The target is a DUF520 family protein from the Terrabacteria group.

Target sequence: MADSGFDVVSKINQTELDNAINQCSRELETRFDFKNTGINISKSEEKITITSETEERAKAVLEVFKEKLVRRSVSLKSIEVGKP

Starting nanobody, numbered sequentially along the chain: QVQLQESGGGLVQAGGSLRLSCAASAALSSFERMGWYRQAPGKERAAAAAAGGDPFGPAADSVKGRFTISRDNAKNTVYLQMNSLKPEDTAVYYCAAQLRGYPLVVYWGQGTQVTVSS

The two are predicted to dock like this:
Amino acid sequence: MADSGFDVVSKINQTELDNAINQCSRELETRFDFKNTGINISKSEEKITITSETEERAKAVLEVFKEKLVRRSVSLKSIEVGKP
Amino acid sequence: QVQLQESGGGLVQAGGSLRLSCAASAALSSFERMGWYRQAPGKERAAAAAAGGDPFGPAADSVKGRFTISRDNAKNTVYLQMNSLKPEDTAVYYCAAQLRGYPLVVYWGQGTQVTVSS
Repeated sequence: MADSGFDVVSKINQTELDNAINQCSRELETRFDFKNTGINISKSEEKITITSETEERAKAVLEVFKEKLVRRSVSLKSIEVGKP
Repeated sequence: QVQLQESGGGLVQAGGSLRLSCAASAALSSFERMGWYRQAPGKERAAAAAAGGDPFGPAADSVKGRFTISRDNAKNTVYLQMNSLKPEDTAVYYCAAQLRGYPLVVYWGQGTQVTVSS
């Protein structure tokens, strides 16, 4: 089955994007509500692809990722979120 | 920031050999698993070889014995040695690496084209 997910593109501070990805991954690993939901966070250059078994789960992951970006002072206006 | 950059692709005649390189911007010890994947037009990515395990599936039977993965830790580079190439090996080849300690996180390169003519 094809995974559901979102692409996030940002051309600014890639180190902060990497840090946000790592923080997001760490939180998701500890939460029971995300256990065994097929989450993958892939990055190629400035494009981050978030996938999961369902669109609902991928959307929840995207929200966690956005929270990490905000905590690292990355403006959500500086990113582009594609449709699933 | 972690980046992977593939190189070494090109046009090669059937029966020939080619070595692909994947230069990482971080020490290779930063990754739990690294592998080479390929994608032919209209096909899903399939494993070509994996280092440190098989995070995305086993290498396809059609490449076993012909493709070998190796690494040079001093250069932060992983290689794919491709021998006895066949036209069906024509694809874009990607390097991918799973970050150590972060099993949900995978980095991919941009890909390098390999074209095998008959």

Every structure here is a model, and each verdict of stronger, weaker or unchanged binding comes from computation, not measurement.

The first mutant, G101L/P103S, is predicted to be very harmful compared with the starting nanobody, our initial reference. In that design's CDR3 loop, Pro103 rests against the target's helical Glu29, which Gly101 only grazes. The mutant has no reliable placement on the target. Glycine permits unusual backbone angles and proline restricts them, so replacing both may reshape the loop.

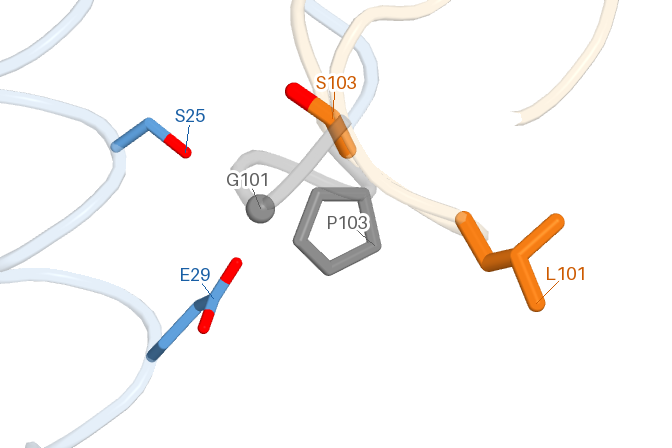
G101L/P103S overlaid on the reference pose near the target's Ser25 and Glu29, with old side chains gray, new ones orange and target residues blue. Only one of the repeated predictions is pictured each time, with dashes for its possible hydrogen bonds; the discussion ignores those that don't recur across predictions.

L104T/V105I is also predicted to do great harm. The reference's Leu104 lies against the target's Glu29 and Ile39 and hydrogen-bonds, backbone to backbone, with its strand residue Ile41. Next door, Val105 meets the target's helix at Ile21. No dependable complex emerges, perhaps because threonine is too small and polar or isoleucine too long.

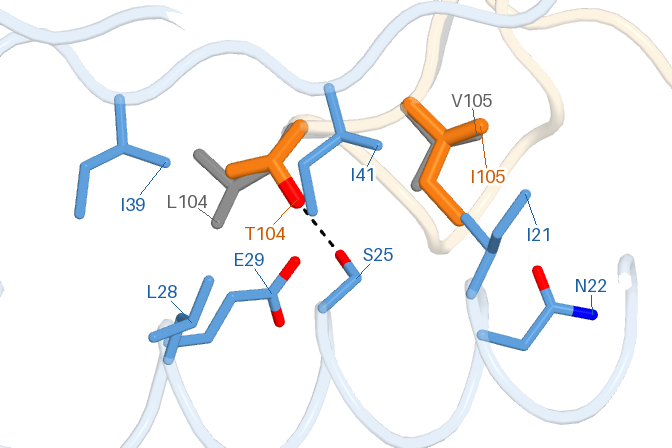
L104T/V105I with the target's Ile21, Glu29, Ile39 and Ile41.

For Y102L/L104I/V106A, the prediction is severe harm. The reference's Tyr102 touches the target's Asn22 and Arg26 and hydrogen-bonds to the latter, while Val106 pairs its backbone with the target's Ile41 and Lys43. Leucine's side chain cannot hydrogen-bond and alanine favors strands less than valine does, but the mutant's uncertain pose leaves the cause open.

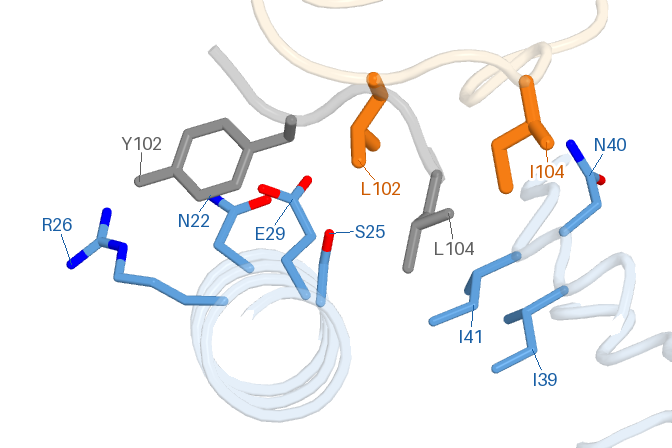
Y102L and L104I on the reference pose, beside the target's Asn22, Arg26 and Ile39.

Y102S/P103M is predicted to be highly harmful. It removes both the tyrosine ring lying on the target's helix and the proline against target Glu29. The model cannot settle on a binding mode, possibly because the loop becomes too flexible.

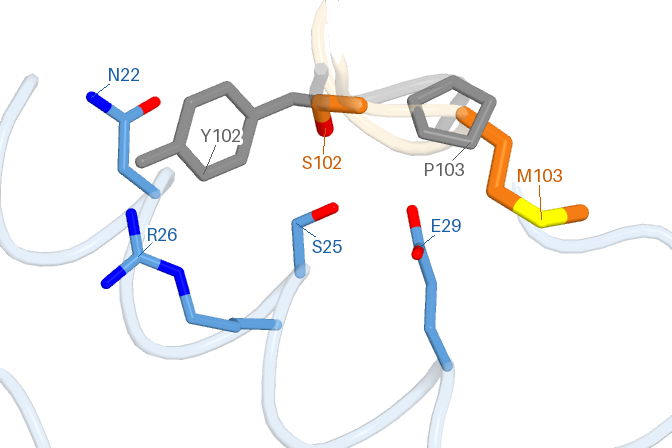
Y102S/P103M superimposed on the reference near the target's Asn22, Arg26 and Glu29.

L104G/V105I/V106T comes out as very harmful in the prediction, with no trustworthy pose. Glycine leaves no side chain to cover the target's Ile39, and it may loosen the very stretch of backbone that pairs with the target's strand.

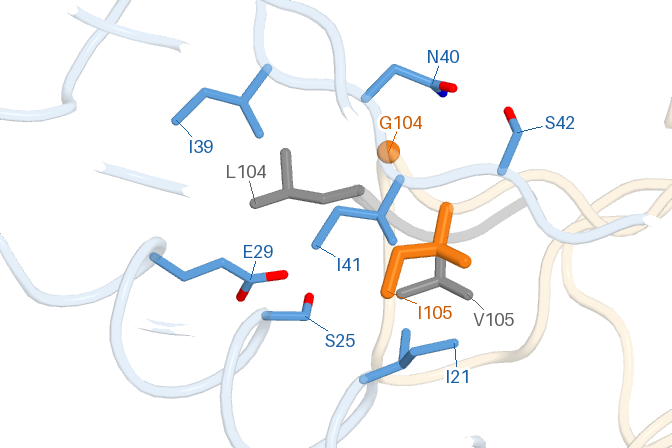
L104G and V105I on the reference pose, with the target's Ile21, Ile39 and Ile41.

Y102F/L104V/V106F is predicted to be strongly harmful. Phe102 lacks the hydroxyl that could bond to the target's Arg26, Val104 has less reach toward its Ile39, and Phe106 adds bulk along the paired strand. Without a credible complex, these effects cannot be separated.

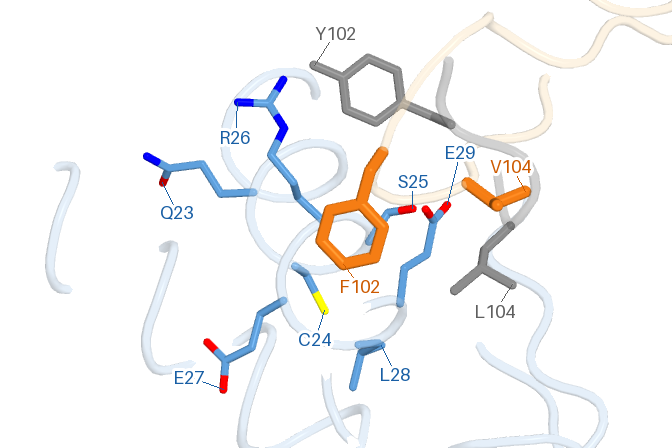
Y102F and L104V overlaid on the reference, facing the target's Arg26, Leu28 and Glu29.

Y102V/L104F is predicted to be helpful and becomes the reference. Val102 keeps the contact with target Asn22 but gives up Arg26. Phe104 retains the leucine's contacts and also reaches the target's Leu28, suggesting that the ring better fills the nonpolar space between helix and loop.

Elsewhere, the nanobody's Pro103 gains a backbone hydrogen bond to target Ser25, Val105 now touches target Ile41, and framework Trp108 settles against target Ser42. Neither replacement can take sole credit, but the bond to Arg26 appears dispensable.

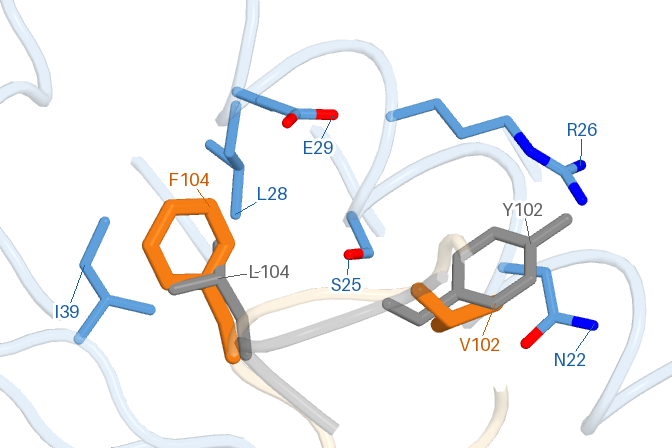
Y102V/L104F among the target's Asn22, Arg26, Leu28, Glu29 and Ile39.

Against this new reference, G101A/V102T/Y107I is predicted to be very harmful, and its placement is unresolved. The reference's Tyr107 lies against the target's Asp18 on the helix and Lys43 on the strand, a span that isoleucine may not cover. The nanobody also loses a flexible glycine and gains a polar group beside target Asn22.

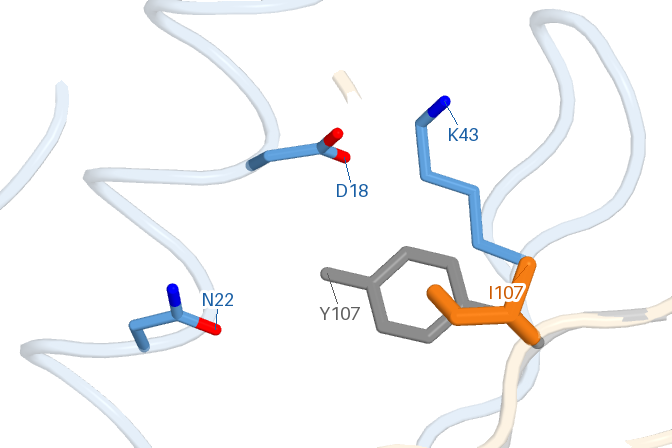
Y107I on the reference pose, with the target's Asp18, Asn22 and Lys43.

The prediction for L99Y/V102I is helpful, so both replacements are carried forward. Leu99 only brushed the target's Asn22, and Tyr99 makes no lasting target contact. Ile102 sits against Asn22 as valine did. Any benefit may be indirect: the nanobody's Gln1 now touches target Asp18, and Tyr107 regains a hydrogen bond to Asp18 that it had in the starting design.

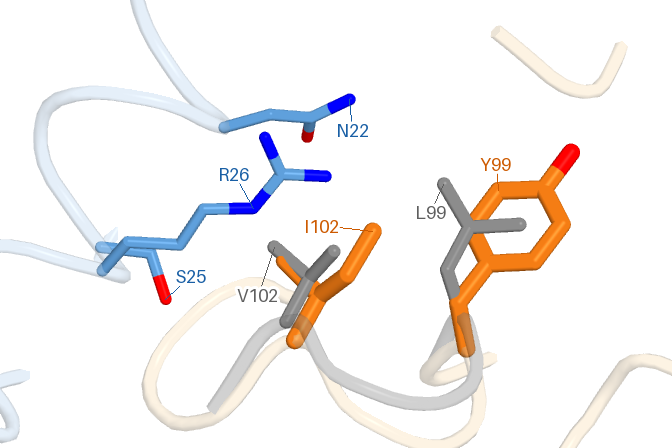
L99Y/V102I with the target's Asn22, Ser25 and Arg26.

I102V/F104M is predicted to cause substantial harm, leaving no convincing pose. Valine has already served beside the target's Asn22, so suspicion leans toward methionine, whose flexible chain may cover the target's Leu28 and Ile39 less well than a ring. The two changes are not tested apart, however.

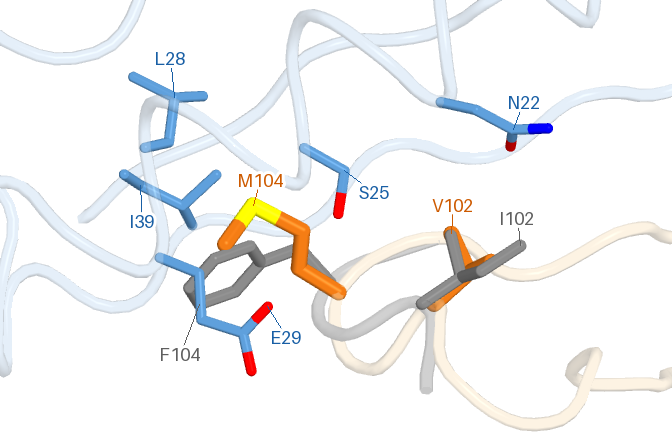
I102V/F104M near the target's Asn22, Leu28, Glu29 and Ile39.

V105F/Y107R is predicted to be deeply harmful, with no well-defined complex. The reference's Val105 nestles against the target's Ile21 and Ile41, where phenylalanine may not fit. Arg107 could in principle pair with target Asp18, but it would also bring positive charge close to target Lys43.

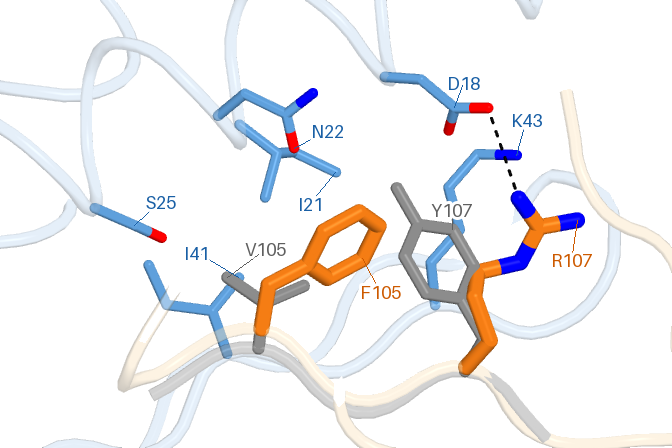
V105F/Y107R with the target's Asp18, Ile21, Ile41 and Lys43.

Large harm is likewise predicted for V105T/Y107W, which cannot be positioned with confidence. Threonine resembles valine in shape but would put a hydroxyl against the target's two isoleucines. Tryptophan stays aromatic, yet lacks the tyrosine hydroxyl suited to bonding with target Asp18.

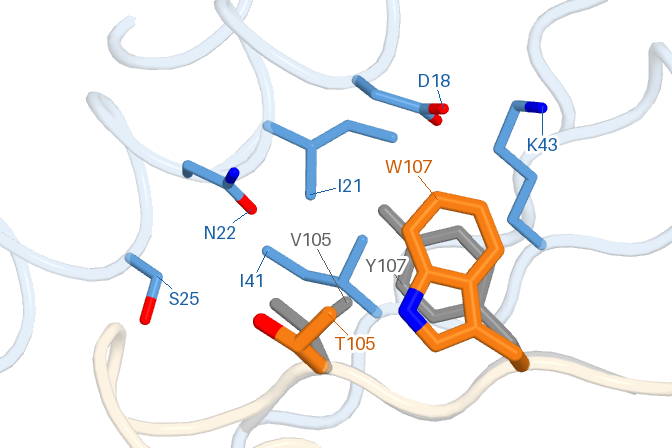
V105T/Y107W superimposed on the reference beside the target's Asp18, Ile21, Ile41 and Lys43.

I102Q/F104Y/V106L is predicted to be very harmful, and no clear binding mode appears. Tyr104 would carry a hydroxyl toward the target's nonpolar Leu28 and Ile39, where burying it could be costly. The nanobody also loses β-branched residues at 102 and 106, which may help keep its backbone extended.

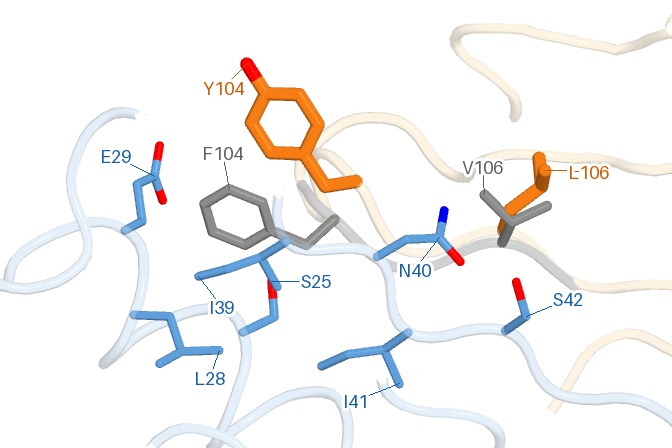
F104Y and V106L on the reference pose, with the target's Leu28, Ile39 and Ile41.

I102L/F104I/V105I is predicted to be severely harmful and yields no reliable pose. All three positions stay hydrophobic, so shape probably matters. Ile104 lacks the ring that reaches the target's Leu28, and Ile105 adds a carbon against its Ile21 and Ile41.

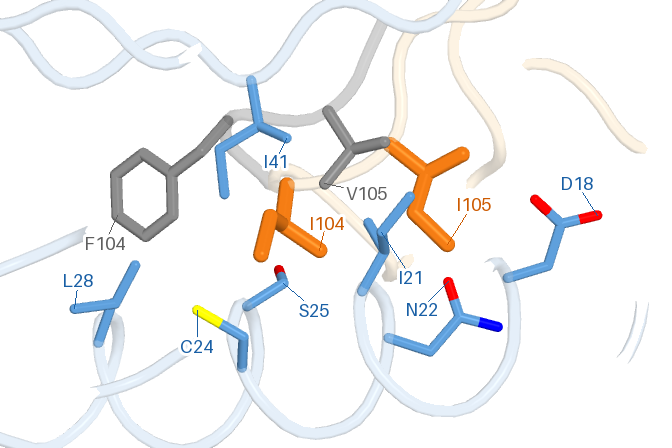
F104I and V105I near the target's Ile21, Leu28 and Ile41.

With P103K/V105L, the predicted effect is highly harmful. Lysine might be expected to attract the target's Glu29, yet no dependable complex forms in the model. The proline may be needed to orient the backbone toward target Ser25, or leucine may crowd target Ile21.

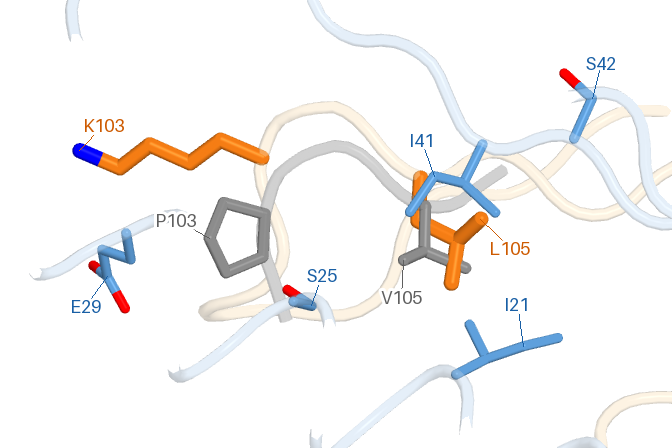
P103K/V105L overlaid on the reference with the target's Ile21, Ser25, Glu29 and Ile41.

I102Y/P103S/F104W is predicted to be very harmful, again without a settled pose. Tyr102 was accommodated in the starting design. The likelier explanations are the lost proline against target Glu29 or a tryptophan too large for the space by target Leu28 and Ile39.

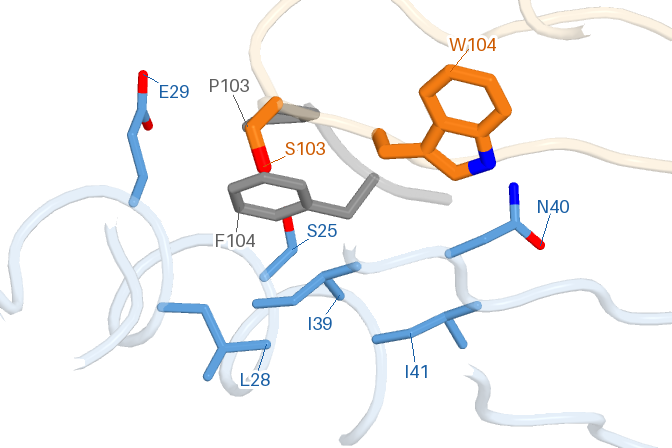
P103S and F104W on the reference pose, beside the target's Ser25, Leu28, Glu29 and Ile39.

Y99L/I102V/V106W is predicted to be helpful and becomes the reference. Leu99 has no persistent target contact, Val102 still touches target Asn22, and Trp106 keeps the backbone bonds to target Ile41 and Lys43. Gln1's contact and Tyr107's hydrogen bond with target Asp18 both disappear.

Since two replacements are reversions, this design differs from the Y102V/L104F mutant only by V106W. It outranks a reference that had itself beaten that mutant, so tryptophan earns the credit in this setting. The contacts do not explain why.

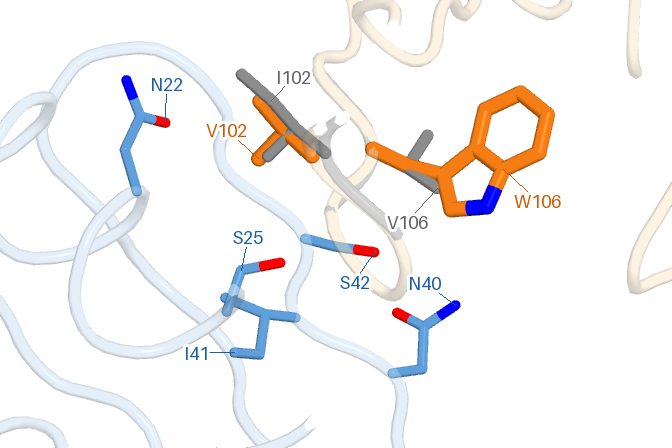
I102V and V106W with the target's Asn22, Asn40, Ile41 and Ser42.

This last mutant is the best overall. It carries Y102V/L104F/V106W relative to the start and is predicted to bind far better, though confidence in its modelled interface is moderate.

Final sequence: QVQLQESGGGLVQAGGSLRLSCAASAALSSFERMGWYRQAPGKERAAAAAAGGDPFGPAADSVKGRFTISRDNAKNTVYLQMNSLKPEDTAVYYCAAQLRGVPFVWYWGQGTQVTVSS

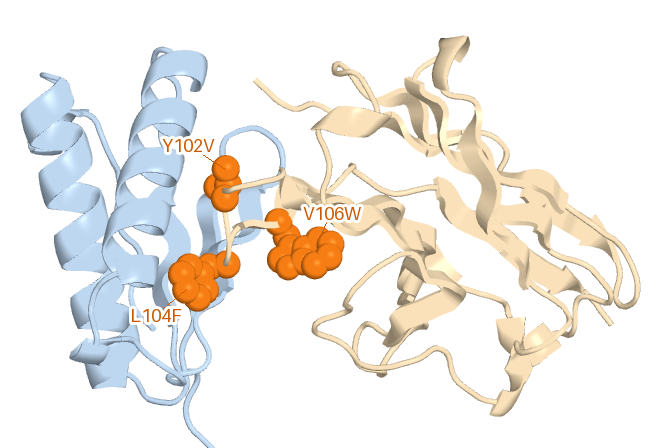
The final complex, with the target pale blue, the nanobody pale orange and side chains that differ from the start as orange spheres.

For this target, the predictions favor a CDR3 that pairs with the strand while laying side chains against the neighboring helix. The backbones of nanobody residues 104, 106 and 108 hydrogen-bond to the target's Ile41 and Lys43. The framework extends the interface, with Trp108 bonding to target Ser42 and Gln110 to target Ser44.

The favored nanobody side chains are phenylalanine at 104 against the target's Leu28, Glu29 and Ile39, a compact valine at 105 against its Ile21 and Ile41, and tyrosine at 107 across its Asp18 and Lys43. Valine or isoleucine suffices at 102 beside target Asn22. Tryptophan is preferred at 106, although a mutant containing phenylalanine there fares badly, so aromaticity alone is no guarantee.

The predictions argue against replacing the nanobody's Gly101, Pro103, Val105 or Tyr107, and against anything but phenylalanine or leucine among the residues tried at 104. Every such mutant carries several replacements, so these are cautions about combinations, and the cost of each single change remains uncertain.